Q: A proline in a glycine- and proline-containing loop marks this site on protease synthase and sporulation negative regulatory protein PAI 1.

The target reads: MTEITLRAACVRDAREVAILHVAVWQQTYRDLAPENAFVTLDESYRFEKWNEKLSVPEADQLVLVAEKENRLVGIAAAGAPSEKAFGGRGEIKFLYIDPDFKRQGIGRHLLRNLATHLRDRQYPGVALSVVEGNRAATAFYEALGAEIIGRYVDPGPIWRSQNIVMAWDDFGVLIQ

The starting minibinder, with three helices, reads: MSEEFLEKMRKAFLEILEKNPSGPSRDKALRKAVEEFKKKYIASGGDAYEFDKEIKRFLRNMFR

This is the structural model for those sequences.
Amino acid sequence: MTEITLRAACVRDAREVAILHVAVWQQTYRDLAPENAFVTLDESYRFEKWNEKLSVPEADQLVLVAEKENRLVGIAAAGAPSEKAFGGRGEIKFLYIDPDFKRQGIGRHLLRNLATHLRDRQYPGVALSVVEGNRAATAFYEALGAEIIGRYVDPGPIWRSQNIVMAWDDFGVLIQ
Amino acid sequence: MSEEFLEKMRKAFLEILEKNPSGPSRDKALRKAVEEFKKKYIASGGDAYEFDKEIKRFLRNMFR
């Protein structure tokens, strides 16, 4: 029986991660995001951005991939907060699971590992943003004990989405 | 930073992204645009630290 394994991402993963990112984004946001976002945020662009992120890590950055049978089935990233609305909590920046591998606990496994990292970096809690209307993501985080603590409009330029901020102040809820 | 200034930046960056394929040429165009808008902001009396903070927020949306 082949298990899901987690490991730190490296620069050699950038292309596979970009492919996954495009696929997840199209499925998640097809009815929410403007058409120009899909045209602009293509595979080549995401490869370029992932290559940069993985080559020159930011402080407190952790990027994890999930693998099954040598196939990349998930990507997640955490680091320092990028918005005031997060209230100084450590941020989950990305959490994407291959649609064919959902409901196998991969998202929770990734989130648990990122939360452990943020706790070890002594953040007071965990926060992330969810695009309003992404009900599957909102339900997932609520089931894991997240609370809505605020909202903000993304600054743009590509998509000024309405974002919901969800947070945990008790790491034990996530790490358990 | 004023909403009018931000909207000019949004339009300029979107145009660069739409007209240029991914790669070094697009990267150079984006960096040049950041520098030009920074000069304009400072020339209008804006604070350089405030610009750098806001541009980080702005560029983050370009990776989502």

How do they meet?

A: All structures and binding effects here come from computation, and none is an experimental finding. The proline is target P157, surrounded by binder R10, F13, L14, F58 and M62. The binder's second helix begins beside target Y45 and E48, while its last residues, F63 and R64, reach in among the target's aromatic side chains.

Q: The first trial is F58M, in the third helix. What happens?

A: It gives a predicted gain. F58 rests against target G156 and P157, whereas methionine only brushes P155, G156 and P157. Lighter contact does not explain the gain, though a flexible chain may sit more easily by this loop than a rigid ring. F58M joins the current lead.

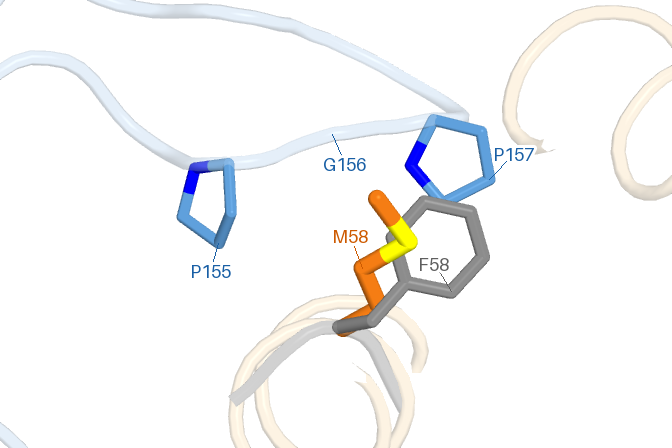
F58M beside target P155, G156 and P157, with the old side chain gray, the new one orange and target residues blue. Each close-up shows one of several predicted models, with close polar atoms joined by dashes; the discussion ignores those that don't recur across predictions.

Q: What about R57K/M58R?

A: That brings a large predicted loss. K57 keeps the arginine's salt bridge to target E83, and R58 hydrogen-bonds to the backbone of target P155. However, binder R10 loses its own bond to that backbone, and binder E3 loses its salt bridge to target R160. The new arginine may compete with R10, but neither replacement is tested alone.

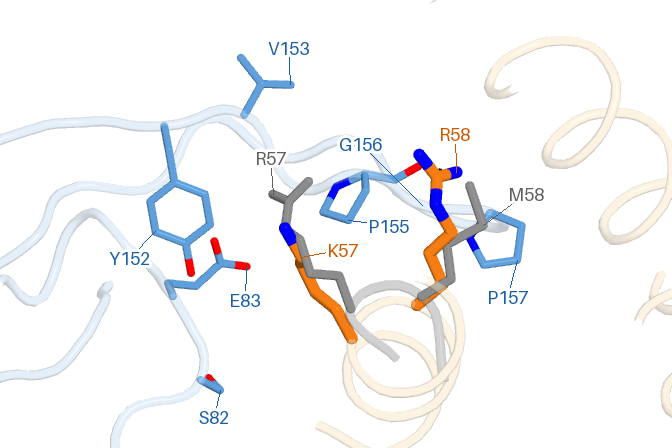
R57K/M58R near target E83, P155, G156 and P157.

Q: And R10Y/R64L?

A: The result is a large predicted loss. In the current lead, R10 grips the target's proline loop from the first helix, while R64 pairs with target D154 and lies against W25 and W159. The variant cannot be placed reliably on the target, so there are no new contacts to compare and no way to divide the blame.

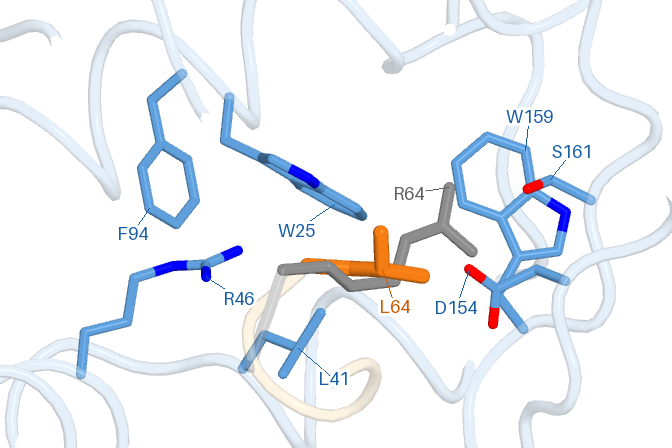
R64L with target W25, D154 and W159.

Q: How does G23Y/R64E fare?

A: It shows a large predicted loss. Y23, at the start of the second helix, lies against target E48, which glycine only grazes. E64 makes backbone hydrogen bonds to target W25 and Y96, but gives up the D154 salt bridge and puts a negative charge near target E91. Repulsion is a plausible cause, although the tyrosine may contribute.

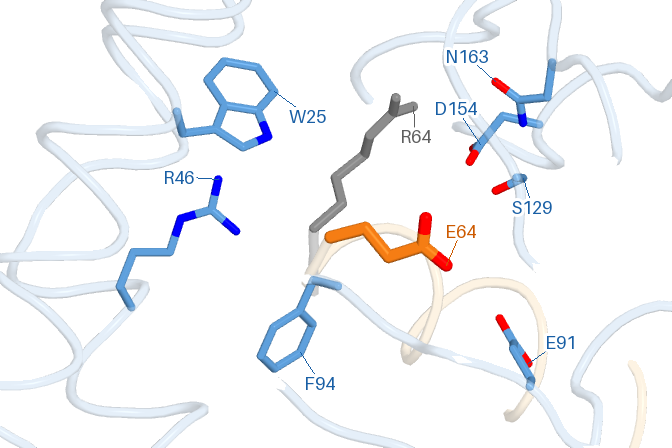
R64E with target W25, E91 and D154.

Q: What comes of E3L/L17G, both in the first helix?

A: A large predicted loss follows. L3 cannot keep the salt bridge to target R160. L17 nestles against target T40 and I158, whereas glycine hardly reaches T40. Glycine also tends to destabilize helices, but either replacement could be responsible.

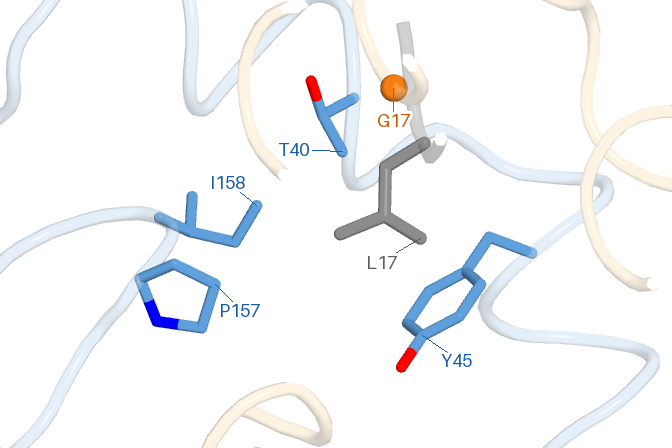
L17G beside target T40 and I158.

Q: What does R64I do alone?

A: It produces a predicted loss. Isoleucine hydrogen-bonds through its backbone to target W25 and R46, but lacks the arginine's D154 salt bridge, its bonds to W159 and S161, and its packing against the tryptophans. It apparently offers too little in exchange.

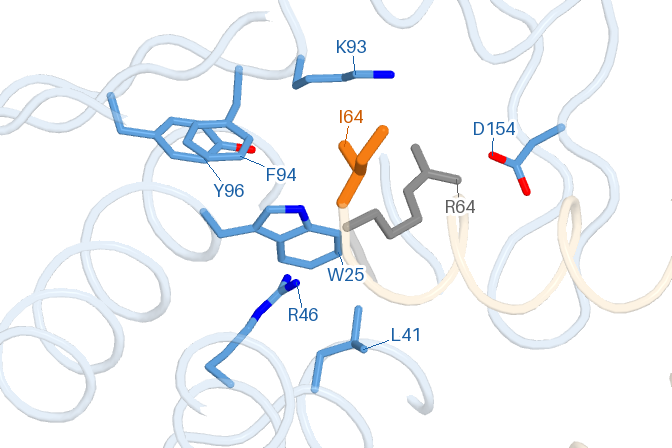
R64I with target W25, R46 and D154.

Q: And G23P/R64I together?

A: This is a predicted gain. P23 sits against target E48, and nearby binder R26 forms a salt bridge with that glutamate. I64 now fits against target W25, L41 and W159. Since R64I alone loses ground, proline makes the difference in this pair, perhaps by stiffening the start of its helix and adjusting how the binder sits. G23P is not tested with R64 retained. Both replacements enter the current lead.

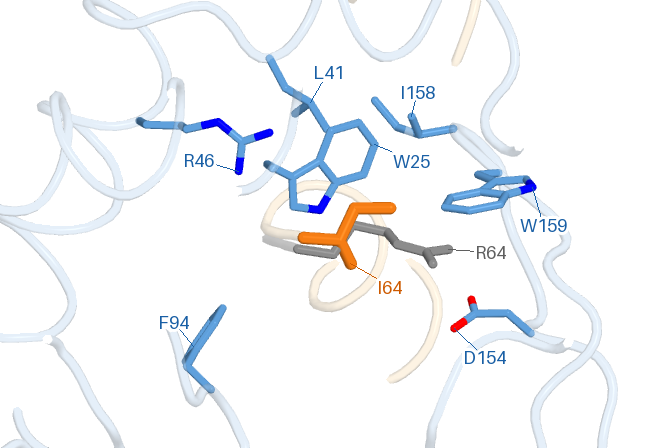
R64I, in the G23P/R64I variant, with target W25, L41 and W159.

Q: Where does L17F/D27I lead?

A: To a large predicted loss. F17 adds target Y45 to the leucine's partners, T40 and I158. I27, in the second helix, touches target Y45, E48 and K49, where aspartate has no lasting contact. Yet binder R26 loses its E48 salt bridge and binder I64 leaves target L41, so the added bulk may displace useful interactions.

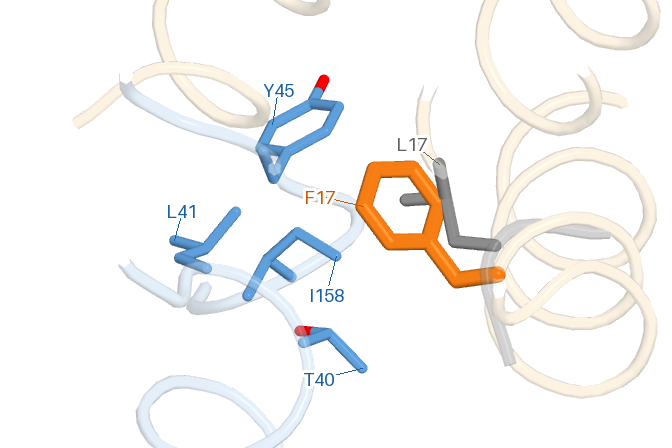
L17F, in the L17F/D27I variant, with target T40, Y45 and I158.

Q: What about L17F by itself?

A: It too carries a large predicted loss, so D27I is not needed for the damage. The ring again reaches target Y45, while binder R26 loses both Y45 and E48, and binder M58 slips off target P157. Phenylalanine seems to crowd the space that R26 uses.

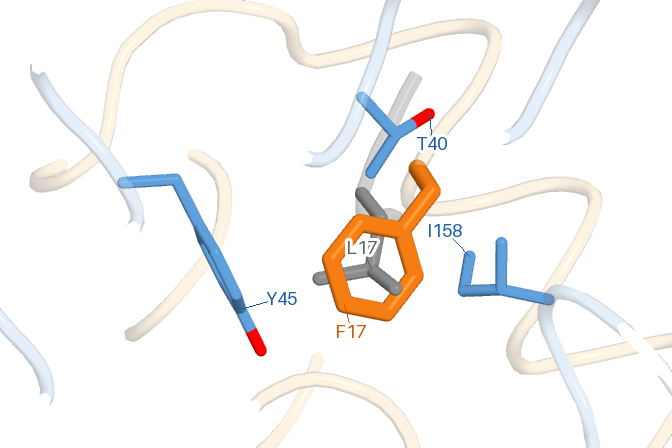
L17F with target T40, Y45 and I158.

Q: How about F13L, one helical turn away?

A: There is a large predicted loss. Leucine still touches target P157, but binder F63 loses target F94, I64 loses W159, and N61 loses its backbone partner at I158. Aromatic rings stack well against proline, and this one may also brace the binder's C-terminal end.

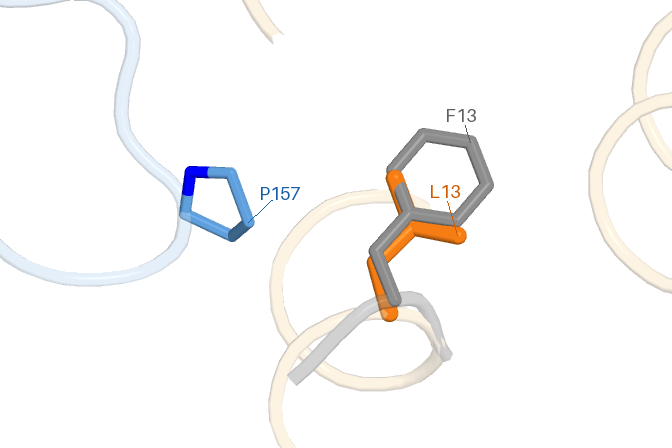
F13L beside target P157.

Q: What is the effect of P24K/K53E?

A: A predicted gain emerges. Neither binder position, in the second and third helices respectively, touches the target consistently before or after, so contacts do not explain it. Binder K53 lies near target K84 in the starting design, which hints that a negative charge could suit that region, but the replacements are not separated. Both are carried forward.

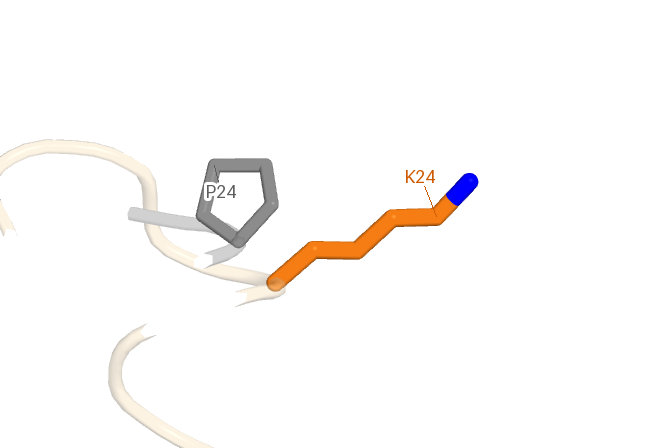
P24K, with no target residue close enough to be drawn.

Q: And I64P?

A: It causes a large predicted loss. Proline keeps target W25, L41 and the backbone bond to R46, and adds a bond to H21, but loses W159. Its ring may be too compact to reach that tryptophan, or may constrain the tail awkwardly.

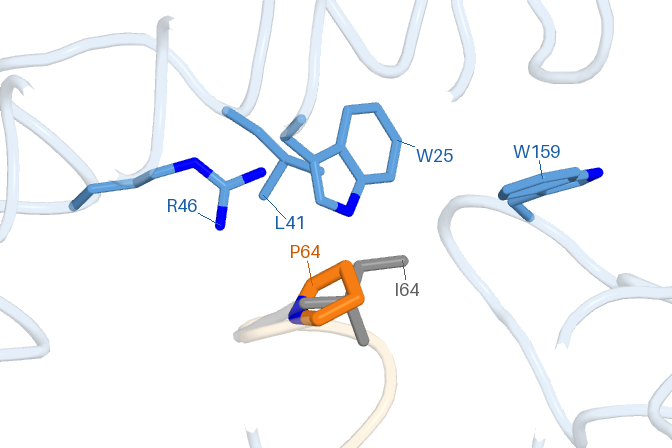
I64P with target W25, L41, R46 and W159.

Q: How does R26K compare?

A: It comes out as a large predicted loss. Lysine still lies against target Y45 but forms no salt bridge with E48, and binder I64 parts from target L41 and W159. Positive charge alone seems insufficient; arginine's longer reach and flat tip may let it serve both Y45 and E48.

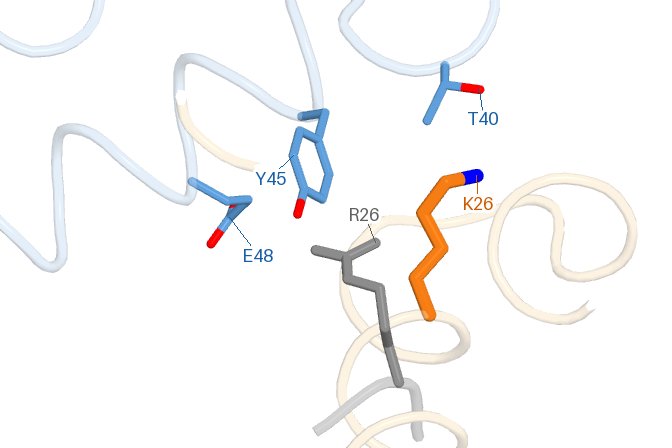
R26K with target T40, Y45 and E48.

Q: And R26V?

A: That yields a predicted loss. Short, uncharged valine only skims target Y45 and cannot pair with E48. It costs less than lysine, perhaps because the binder's tail keeps its contacts, although the local contacts do not explain that order.

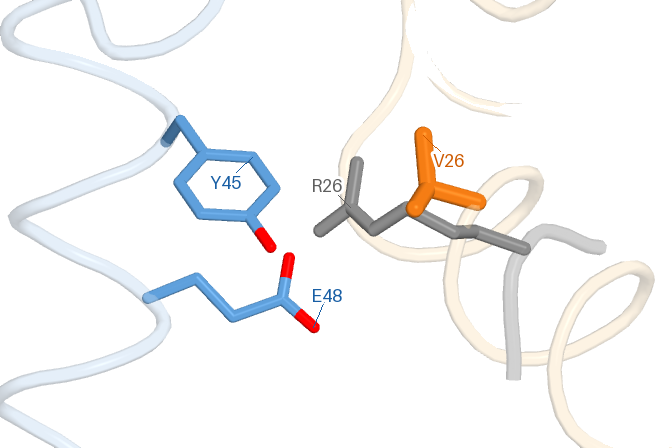
R26V with target Y45 and E48.

Q: What happens with R60Y/I64H?

A: The pair gives a large predicted loss. Y60, in the third helix, gives up the arginine's hydrogen bond to the backbone of target S82 and reaches E91 and K93. H64 packs with target K93 and F94 in place of W25, L41 and W159. Binder N61 also loses its bonds to target D154 and I158. The tail appears to be rearranged, through either replacement or both.

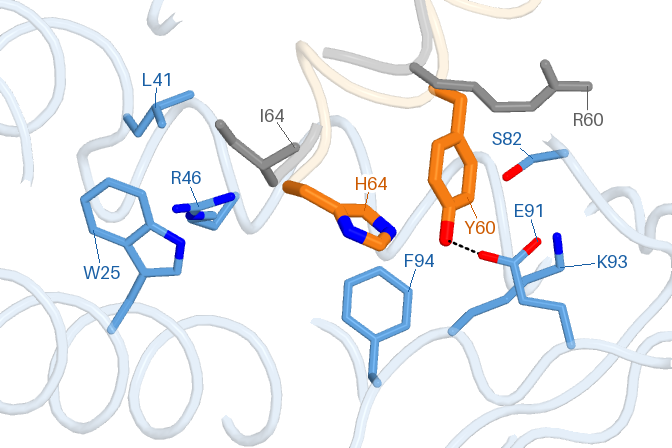
R60Y/I64H with target W25, L41, S82, E91, K93 and F94.

Q: What about I16V/R57A?

A: The prediction is essentially unchanged. Binder position 16, in the first helix, has no regular target contact either way. A57 keeps target P155 but loses E83, suggesting that the long arginine is dispensable here. The current lead stays.

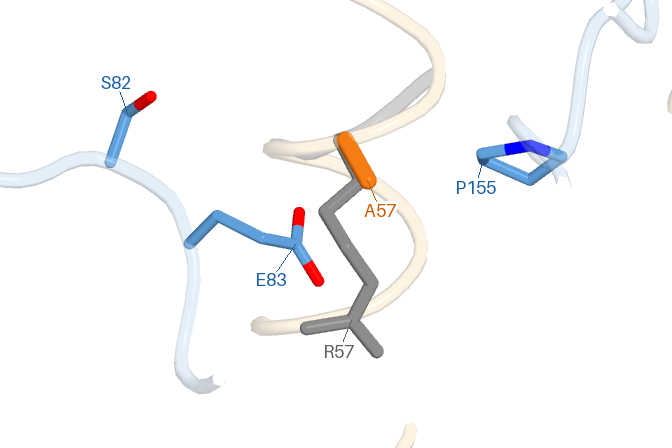
R57A with target S82, E83 and P155.

Q: Which design is best overall?

A: It carries G23P/P24K/K53E/F58M/R64I, with a confidently modelled interface and a large predicted gain over the start.

Its sequence is: MSEEFLEKMRKAFLEILEKNPSPKSRDKALRKAVEEFKKKYIASGGDAYEFDEEIKRMLRNMFI

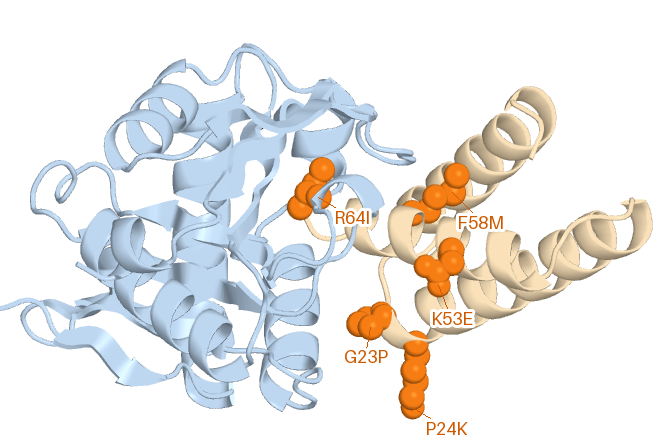
The final complex, with the target pale blue, the binder pale orange and side chains that differ from the start as orange spheres.

Q: What does this target want from a binder?

A: Around target P157 and I158, the predictions favor an aromatic ring at binder position 13, leucine at 17 and flexible methionine at 58. At target Y45 and E48, they favor arginine at 26, with proline at 23. The tail does best with aromatic F63 against target W50 and F94, and hydrophobic I64 against W25, L41 and W159, provided P23 accompanies it. Binder E3, R10, R60 and N61 supply polar contacts, though their individual worth is untested. K24 and E53 are favored as a pair, and position 57 appears tolerant.

The predictions argue against F17, L13, K26, V26 and P64, and more broadly against new contacts that come at the expense of R26 or the tail.